The target is a DUF4406 domain-containing protein from Gammaproteobacteria.

Target sequence: MASFTIYGRHDKARGGNQNDRGGIGLKKIYIAGPMTGLPEFNKPQFFKAEFKLKCENYTVLNPAILPDGLEHHEYMEICLPMVRVSDAVYMLKGWERSRGANMEHDYAMDIGLEVIYEC

Starting minibinder: NELELLEKNLKSPDSELVSSAAYYAADVKSIESYRVFFKALVKNPDSEDLEFWLYYMIKKDAREYAEKLAEIRAEVGEEKYEKYLEVIKLAQ

Modelled complex:
């Protein structure tokens, strides 16, 4: 699968007709993925996902807005609450090799969030 | 010389070179680098990669780059300009 096509179309967000509450209250989605190594190159992948998800009418919570230079535990102290308030998490390619993304994935599973994987 | 290389890379069919060049242009925030980027938009108005990079540039400095986008309105035409305005709205 070479493109983002799974469940990513604008009209097929999980939850179906929940938008019938007056057509407002967009689903919140947190972007998780690898951020170590060359952060500048990895931030574009987070913002690329953000752009696509906004086009699909999500409210996006994106950890890439945080400044570089945080320690891992500081990053997790900020980002796990961001996961908790979300309706879904979007897992970027390569997340399986990222310690932080695995923690966010496990937390999302533990609290019953929808989990969507980048193709 | 750097500007010439930047312009060449933004027109490349290699998406990695486009991404690196666009990231550099967005990070440098110079009048010359933004002009090279906007030349690429004029030449490739339907490029999804360049639309994303417009979003990214606006995200980092919305006011400055949004104002300068108007400079290419006549060259890209009203339909494409309105599309770019929607990208600016999404970057907010």

All structures and binding effects described here are computed, not measured.

For the P13D/L90K mutant, we'd expect much weaker binding than for the starting design, our initial parent. Binder P13 sits in a loop with no persistent target contact, while L90, on helix 6, makes a backbone hydrogen bond with target K54. The mutant cannot be placed reliably on the target. A lysine beside K54 could be repelled, but this pair alone cannot tell us which substitution is responsible.

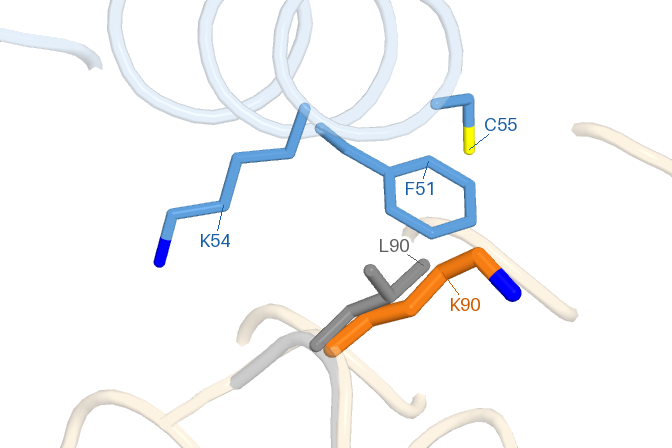
L90K beside target F51, K54 and C55, with the old side chain gray, the new one orange and target residues blue. Throughout, dashed lines are the polar contacts of just the one model drawn; the text follows the consensus of the predictions, so the two can differ.

With Y55M, the predicted grip on the target loosens sharply. In the parent, Y55 on helix 4 hydrogen-bonds to target E50 and K54 and lies against both, as well as F51. Methionine offers neither the ring nor the hydroxyl, which may be why no convincing binding mode emerges.

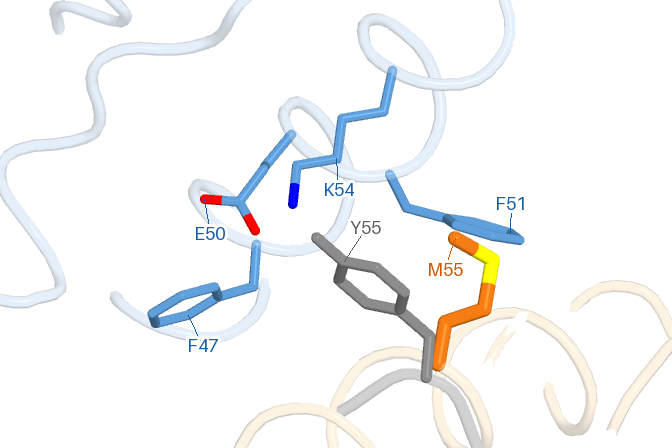
Y55M overlaid on the parent's pose, with target F47, E50, F51 and K54.

The computed affinity of F52Y/L90K comes out far behind the parent's. Binder F52, on helix 4, nestles among target F47, K48 and F51, where an added hydroxyl might be costly to bury. But L90K again puts a positive charge near target K54, and with the complex poorly defined we cannot judge the tyrosine separately.

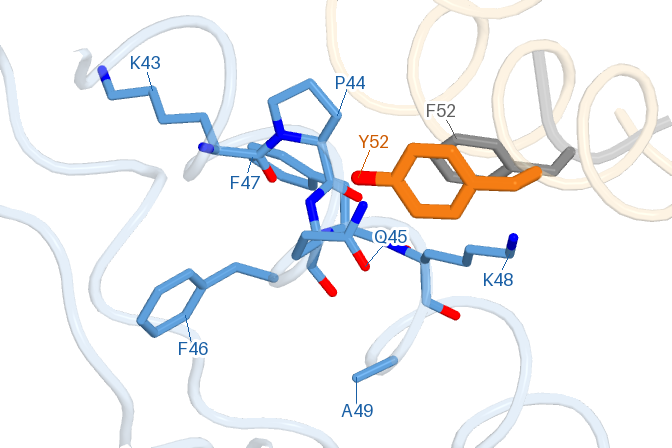
F52Y overlaid on the parent's pose, with the target stretch from K43 to A49.

L90K alone greatly weakens predicted affinity, so it is enough to account for the losses in both double mutants. The parent's hydrogen bond with target K54 involves backbone, yet the side chain evidently matters, since the mutant has no dependable placement. Leucine probably suits the surroundings of target F51 and K54 better than another positive charge does.

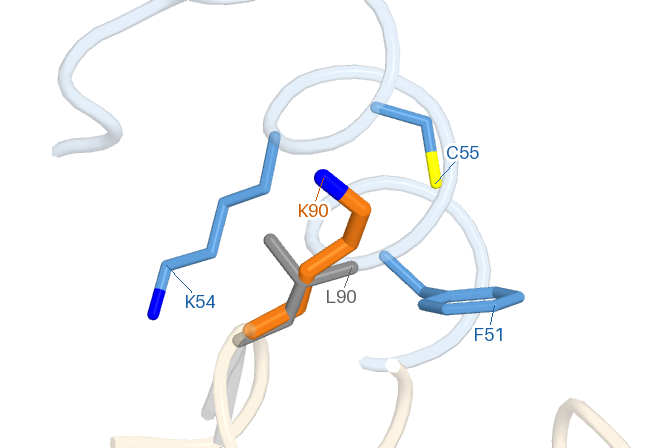
L90K near target F51, K54 and C55.

The binder with M57F is a weaker predicted hit than the parent. M57 lies on helix 4 but has no lasting contact with the target, and the mutant's placement is uncertain, so the contacts offer no explanation. A rigid ring could perhaps disturb the binder's own packing.

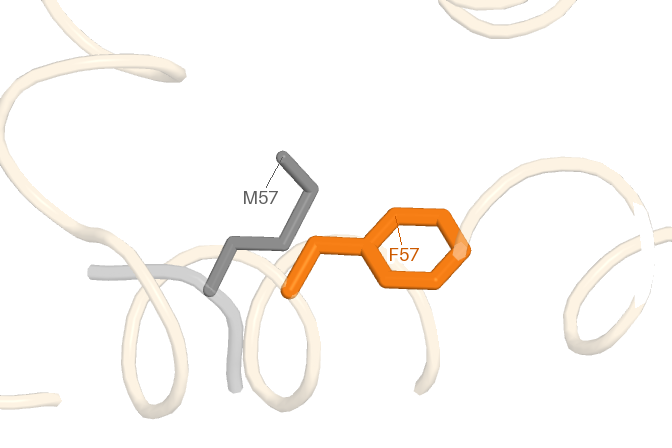
M57F, with no target residue near enough to draw.

Making Y23L and K60Q together gives a much tighter modelled hold. On helix 2, L23 rests against target E40 and P44 just as the tyrosine did. On helix 4, Q60 grazes target F47, where the lysine had no regular contact. Binder Y56 also picks up target P44, while Y55 stops packing against target K54. A smaller side chain at 23 or one less positive charge may let helix 4 settle better, though we cannot divide the credit. This mutant becomes the parent.

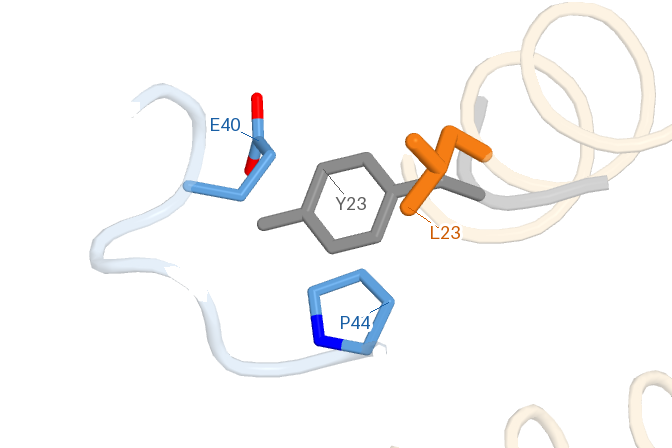
Y23L with target E40 and P44.

For Y55R/K59E, we'd expect binding to be far weaker than the new parent's. Both positions face target E50 from helix 4: Y55 hydrogen-bonds to it and leans on target F51, while K59 forms a salt bridge with it and lies along target F47. The mutant finds no clear binding mode. Plausibly, losing the ring and setting an acid against E50 outweigh any relief of repulsion between binder K59 and target K54.

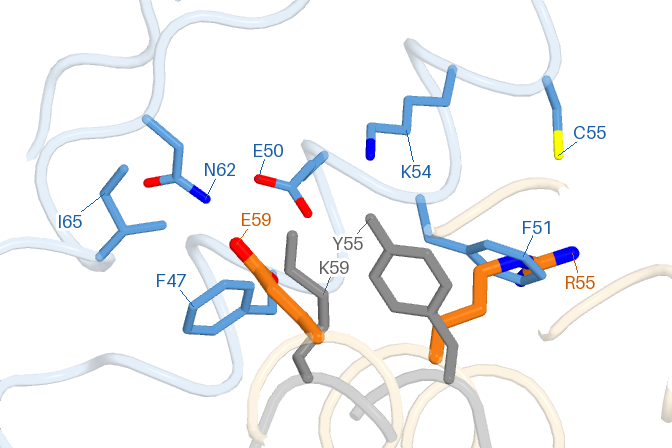
Y55R and K59E overlaid on the parent's pose, with target F47, E50, F51 and K54.

The predicted grip of W53F/Q60V loosens considerably. On helix 4, W53 packs against target P44, a contact the smaller phenylalanine does not sustain, and V60 gives up the glutamine's light touch on target F47. Losing the reach of the indole looks the likelier cause, although valine is also a poor helix former.

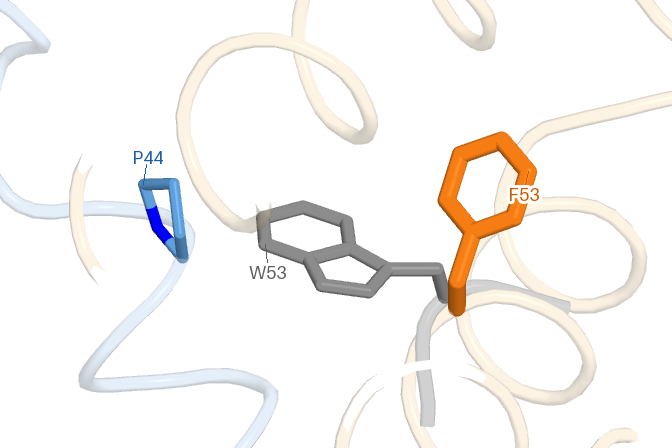
W53F beside target P44.

Set against the parent, L23F/K83M falls far behind in computed affinity. Binder F23 only skims target E40 and P44, where leucine packed properly, and M83 on helix 6 brushes target I6, where lysine had no stable partner. The binder shifts: its E51 meets target F4 and its L90 packs against target K54, but V87 loses target F51. The new contacts apparently do not make up for the original seating.

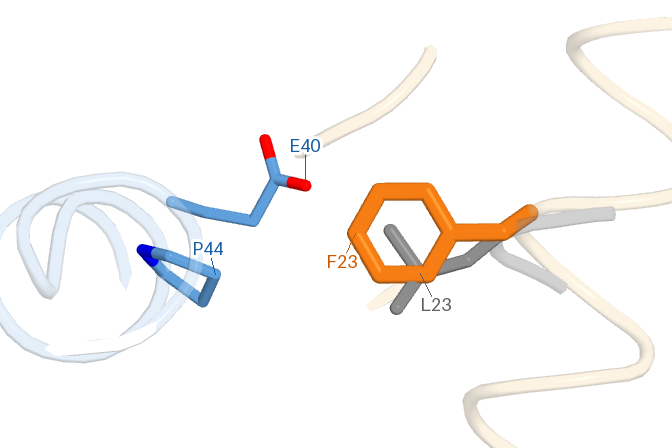
L23F with target E40 and P44, the parent overlaid on the new pose.

V87P/L90M is predicted to weaken affinity severely. M90 keeps the leucine's contact with target F51 and its backbone hydrogen bond with K54, and adds packing against that lysine. P87, however, loses the valine's contact with F51, the binder moves, and its F52 parts from target P44. Proline lacks an amide hydrogen and may distort helix 6, making it the stronger suspect.

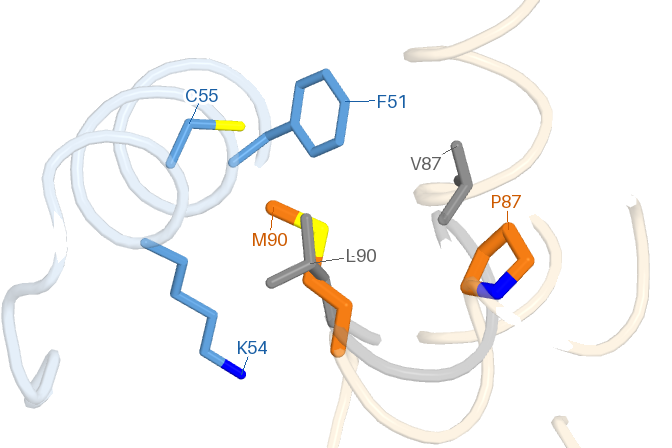
V87P and L90M with target F51, K54 and C55.

The binder carrying F52D/Y55H is modelled as a much weaker hit. In the parent, F52 touches target P44, F47, K48 and F51, and Y55 links target E50 and F51. Aspartate brings a charge to a largely nonpolar patch, and histidine falls short of the tyrosine hydroxyl's reach. Either could explain why no well-defined complex results.

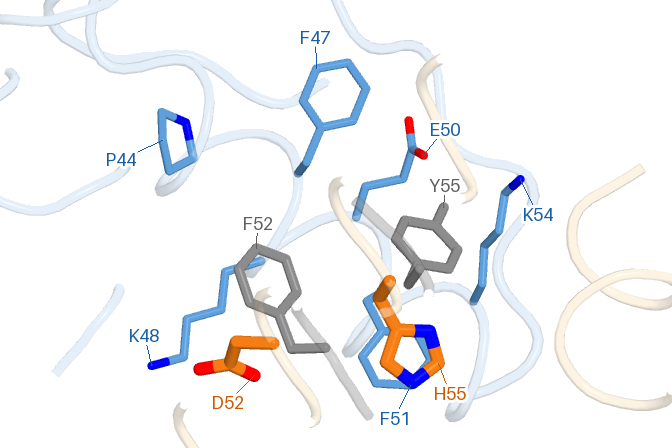
F52D and Y55H overlaid on the parent's pose, with target P44, F47, E50 and F51.

With F52L/A91Y, the computed hold is far looser, and the binder's position becomes unclear. Leucine keeps position 52 hydrophobic but offers no flat aromatic face to target F47 and F51. A91, on helix 6, makes no consistent target contact, yet a bulky tyrosine there could crowd its neighbours, so the leucine may not be solely to blame.

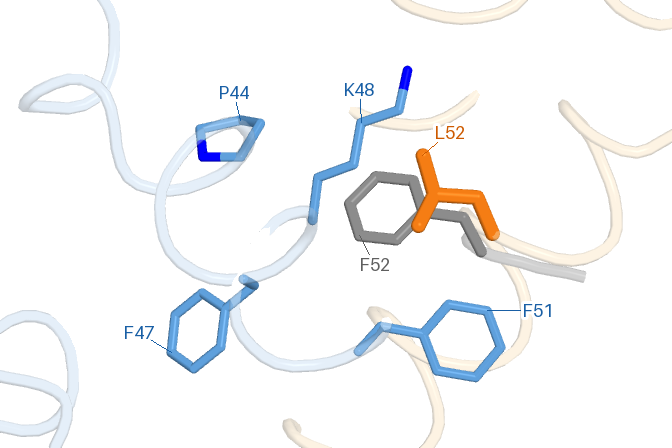
F52L overlaid on the parent's pose, with target P44, F47, K48 and F51.

For F52W/L90D, we'd expect binding well below the parent's. Tryptophan may be too large for the space F52 fills among target P44, F47, K48 and F51. Aspartate at 90 could in principle pair with target K54, but it removes the leucine surface that covers F51. Without a trustworthy placement of the mutant, both readings are tentative.

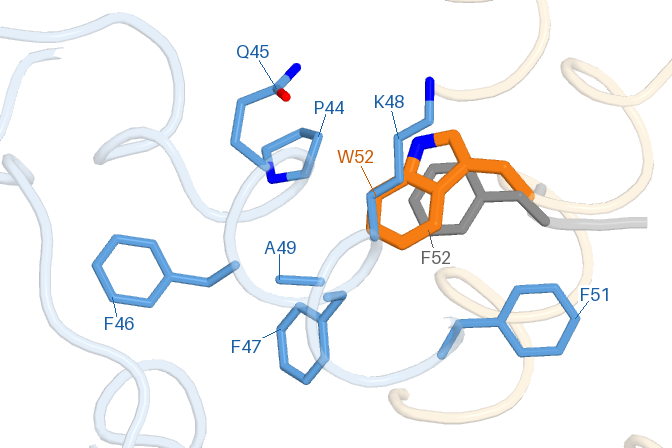
F52W overlaid on the parent's pose, with target P44, F47, K48 and F51.

With K59R, the predicted grip tightens. Arginine does what lysine did, lying along target F47 and forming a salt bridge with E50, still close to the like charge of K54. Binder E51 also gains contact with target F51. Since the partners at 59 are unchanged, the benefit may come from geometry, with the flat guanidinium better suited to both ring and carboxylate. K59R is carried forward.

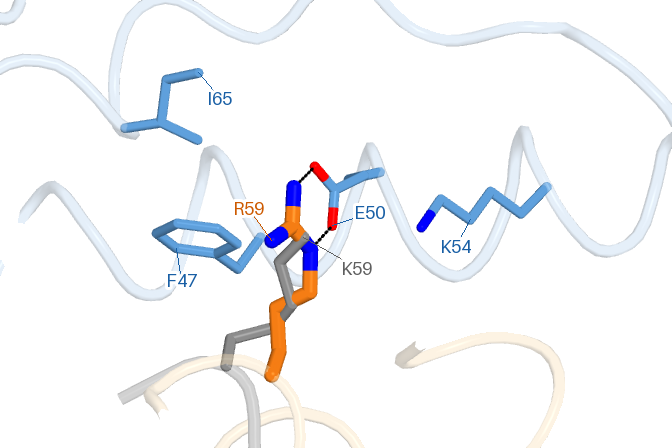
K59R with target F47, E50, K54 and I65.

The modelled affinity of Y55W/Y56R comes out far behind that of this updated parent. Binder Y55 hydrogen-bonds to target E50 and K54 and packs against F51 and K54, while its neighbour Y56 covers target F47. Tryptophan trades the hydroxyl for bulk, and arginine trades a ring for a charge. The mutant has no reliable docking position, perhaps because this stretch of helix 4 no longer matches the target's phenylalanines.

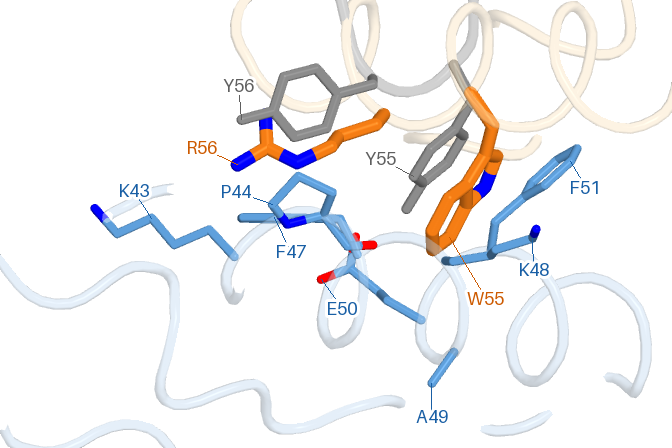
Y55W and Y56R overlaid on the parent's pose, with target P44, F47, E50 and F51.

E51L/K83I improves predicted affinity. On helix 6, I83 packs against target Y7, where the lysine had no steady partner. On helix 4, L51 only grazes target F51, which the glutamate contacted more fully. The new hydrophobic contact with Y7 is an attractive explanation, though neither substitution is tested alone. Both pass into the parent.

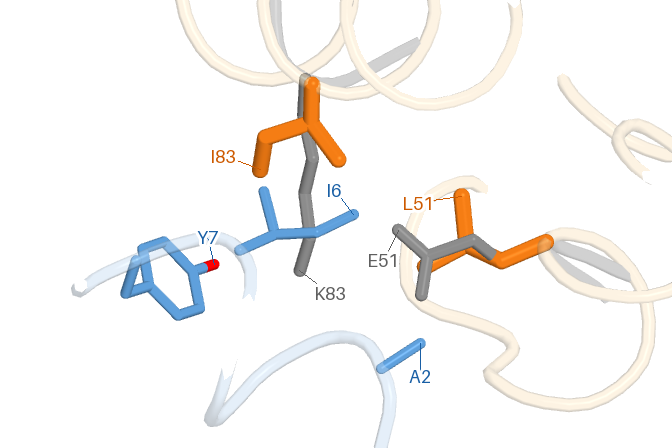
E51L and K83I with target A2, I6 and Y7, the previous parent overlaid on the new pose.

The I31E/M57G binder is expected to be a far weaker hit than its parent. Neither position 31, on helix 3, nor 57, on helix 4, keeps up a target contact before or after, so the interface does not explain this. Replacing hydrophobic side chains with a charge and a flexible glycine may undermine the fold supporting the binding face.

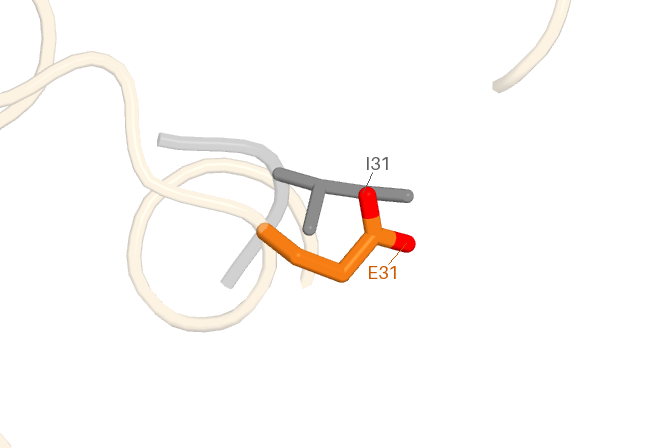
I31E, with the parent overlaid on the new pose and no target residue near enough to draw.

With S19D, the modelled hold is neither appreciably tighter nor looser. Binder S19, on helix 2, has no persistent target contact; the aspartate just reaches target K48, and binder L23 regains packing against target E40. The charges are complementary, but so glancing an encounter probably contributes little. The substitution is not kept.

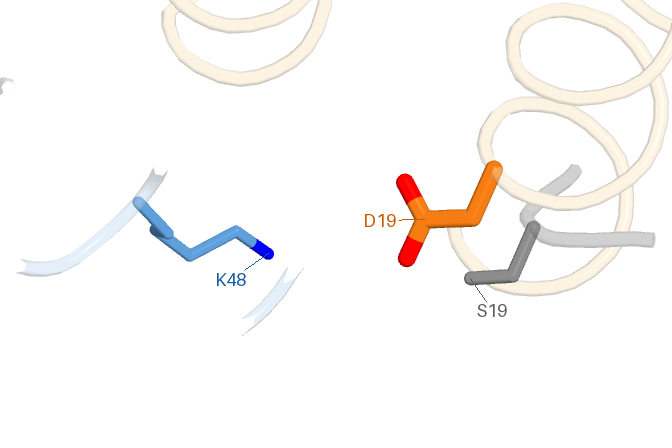
S19D beside target K48.

The best design overall therefore carries Y23L, E51L, K59R, K60Q and K83I. It is predicted to bind much better than the starting design, with a confidently modelled interface.

Final sequence: NELELLEKNLKSPDSELVSSAALYAADVKSIESYRVFFKALVKNPDSEDLLFWLYYMIRQDAREYAEKLAEIRAEVGEEKYEIYLEVIKLAQ

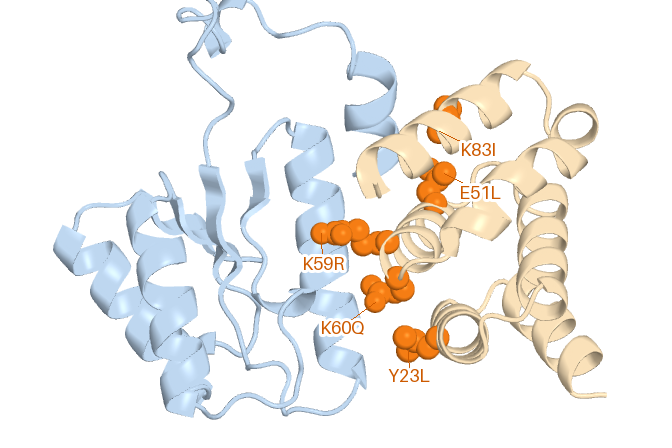
The whole final complex, with the target pale blue, the binder pale orange and side chains that differ from the start as orange spheres.

The predictions favor a binder whose helix 4 presents an aromatic face to target P44, F47 and F51. That means phenylalanine at 52 in the middle of the patch, tryptophan at 53 against P44, and tyrosine at 56 across P44 and F47. At the charged edge, tyrosine at 55 combines ring packing with hydrogen bonds to target E50 and K54, and arginine at 59 is preferred over lysine for the salt bridge to E50.

Around this core, they favor aliphatic side chains: binder L23 on target P44, I83 on target Y7, and V87 and L90 on target F51, although L23 and I83 each arrive with a second substitution. Hydrogen bonds from binder E48 to the backbone of target A2, and from binder E86 to target H10, complete the rim.

The clearest things to avoid are lysine at 90, methionine at 55 and phenylalanine at 57, each predicted to weaken binding on its own. Paired substitutions also argue, less directly, against replacing the other interface aromatics of helix 4, reversing the charge at 59, or putting proline or glycine into the helices that carry the interface.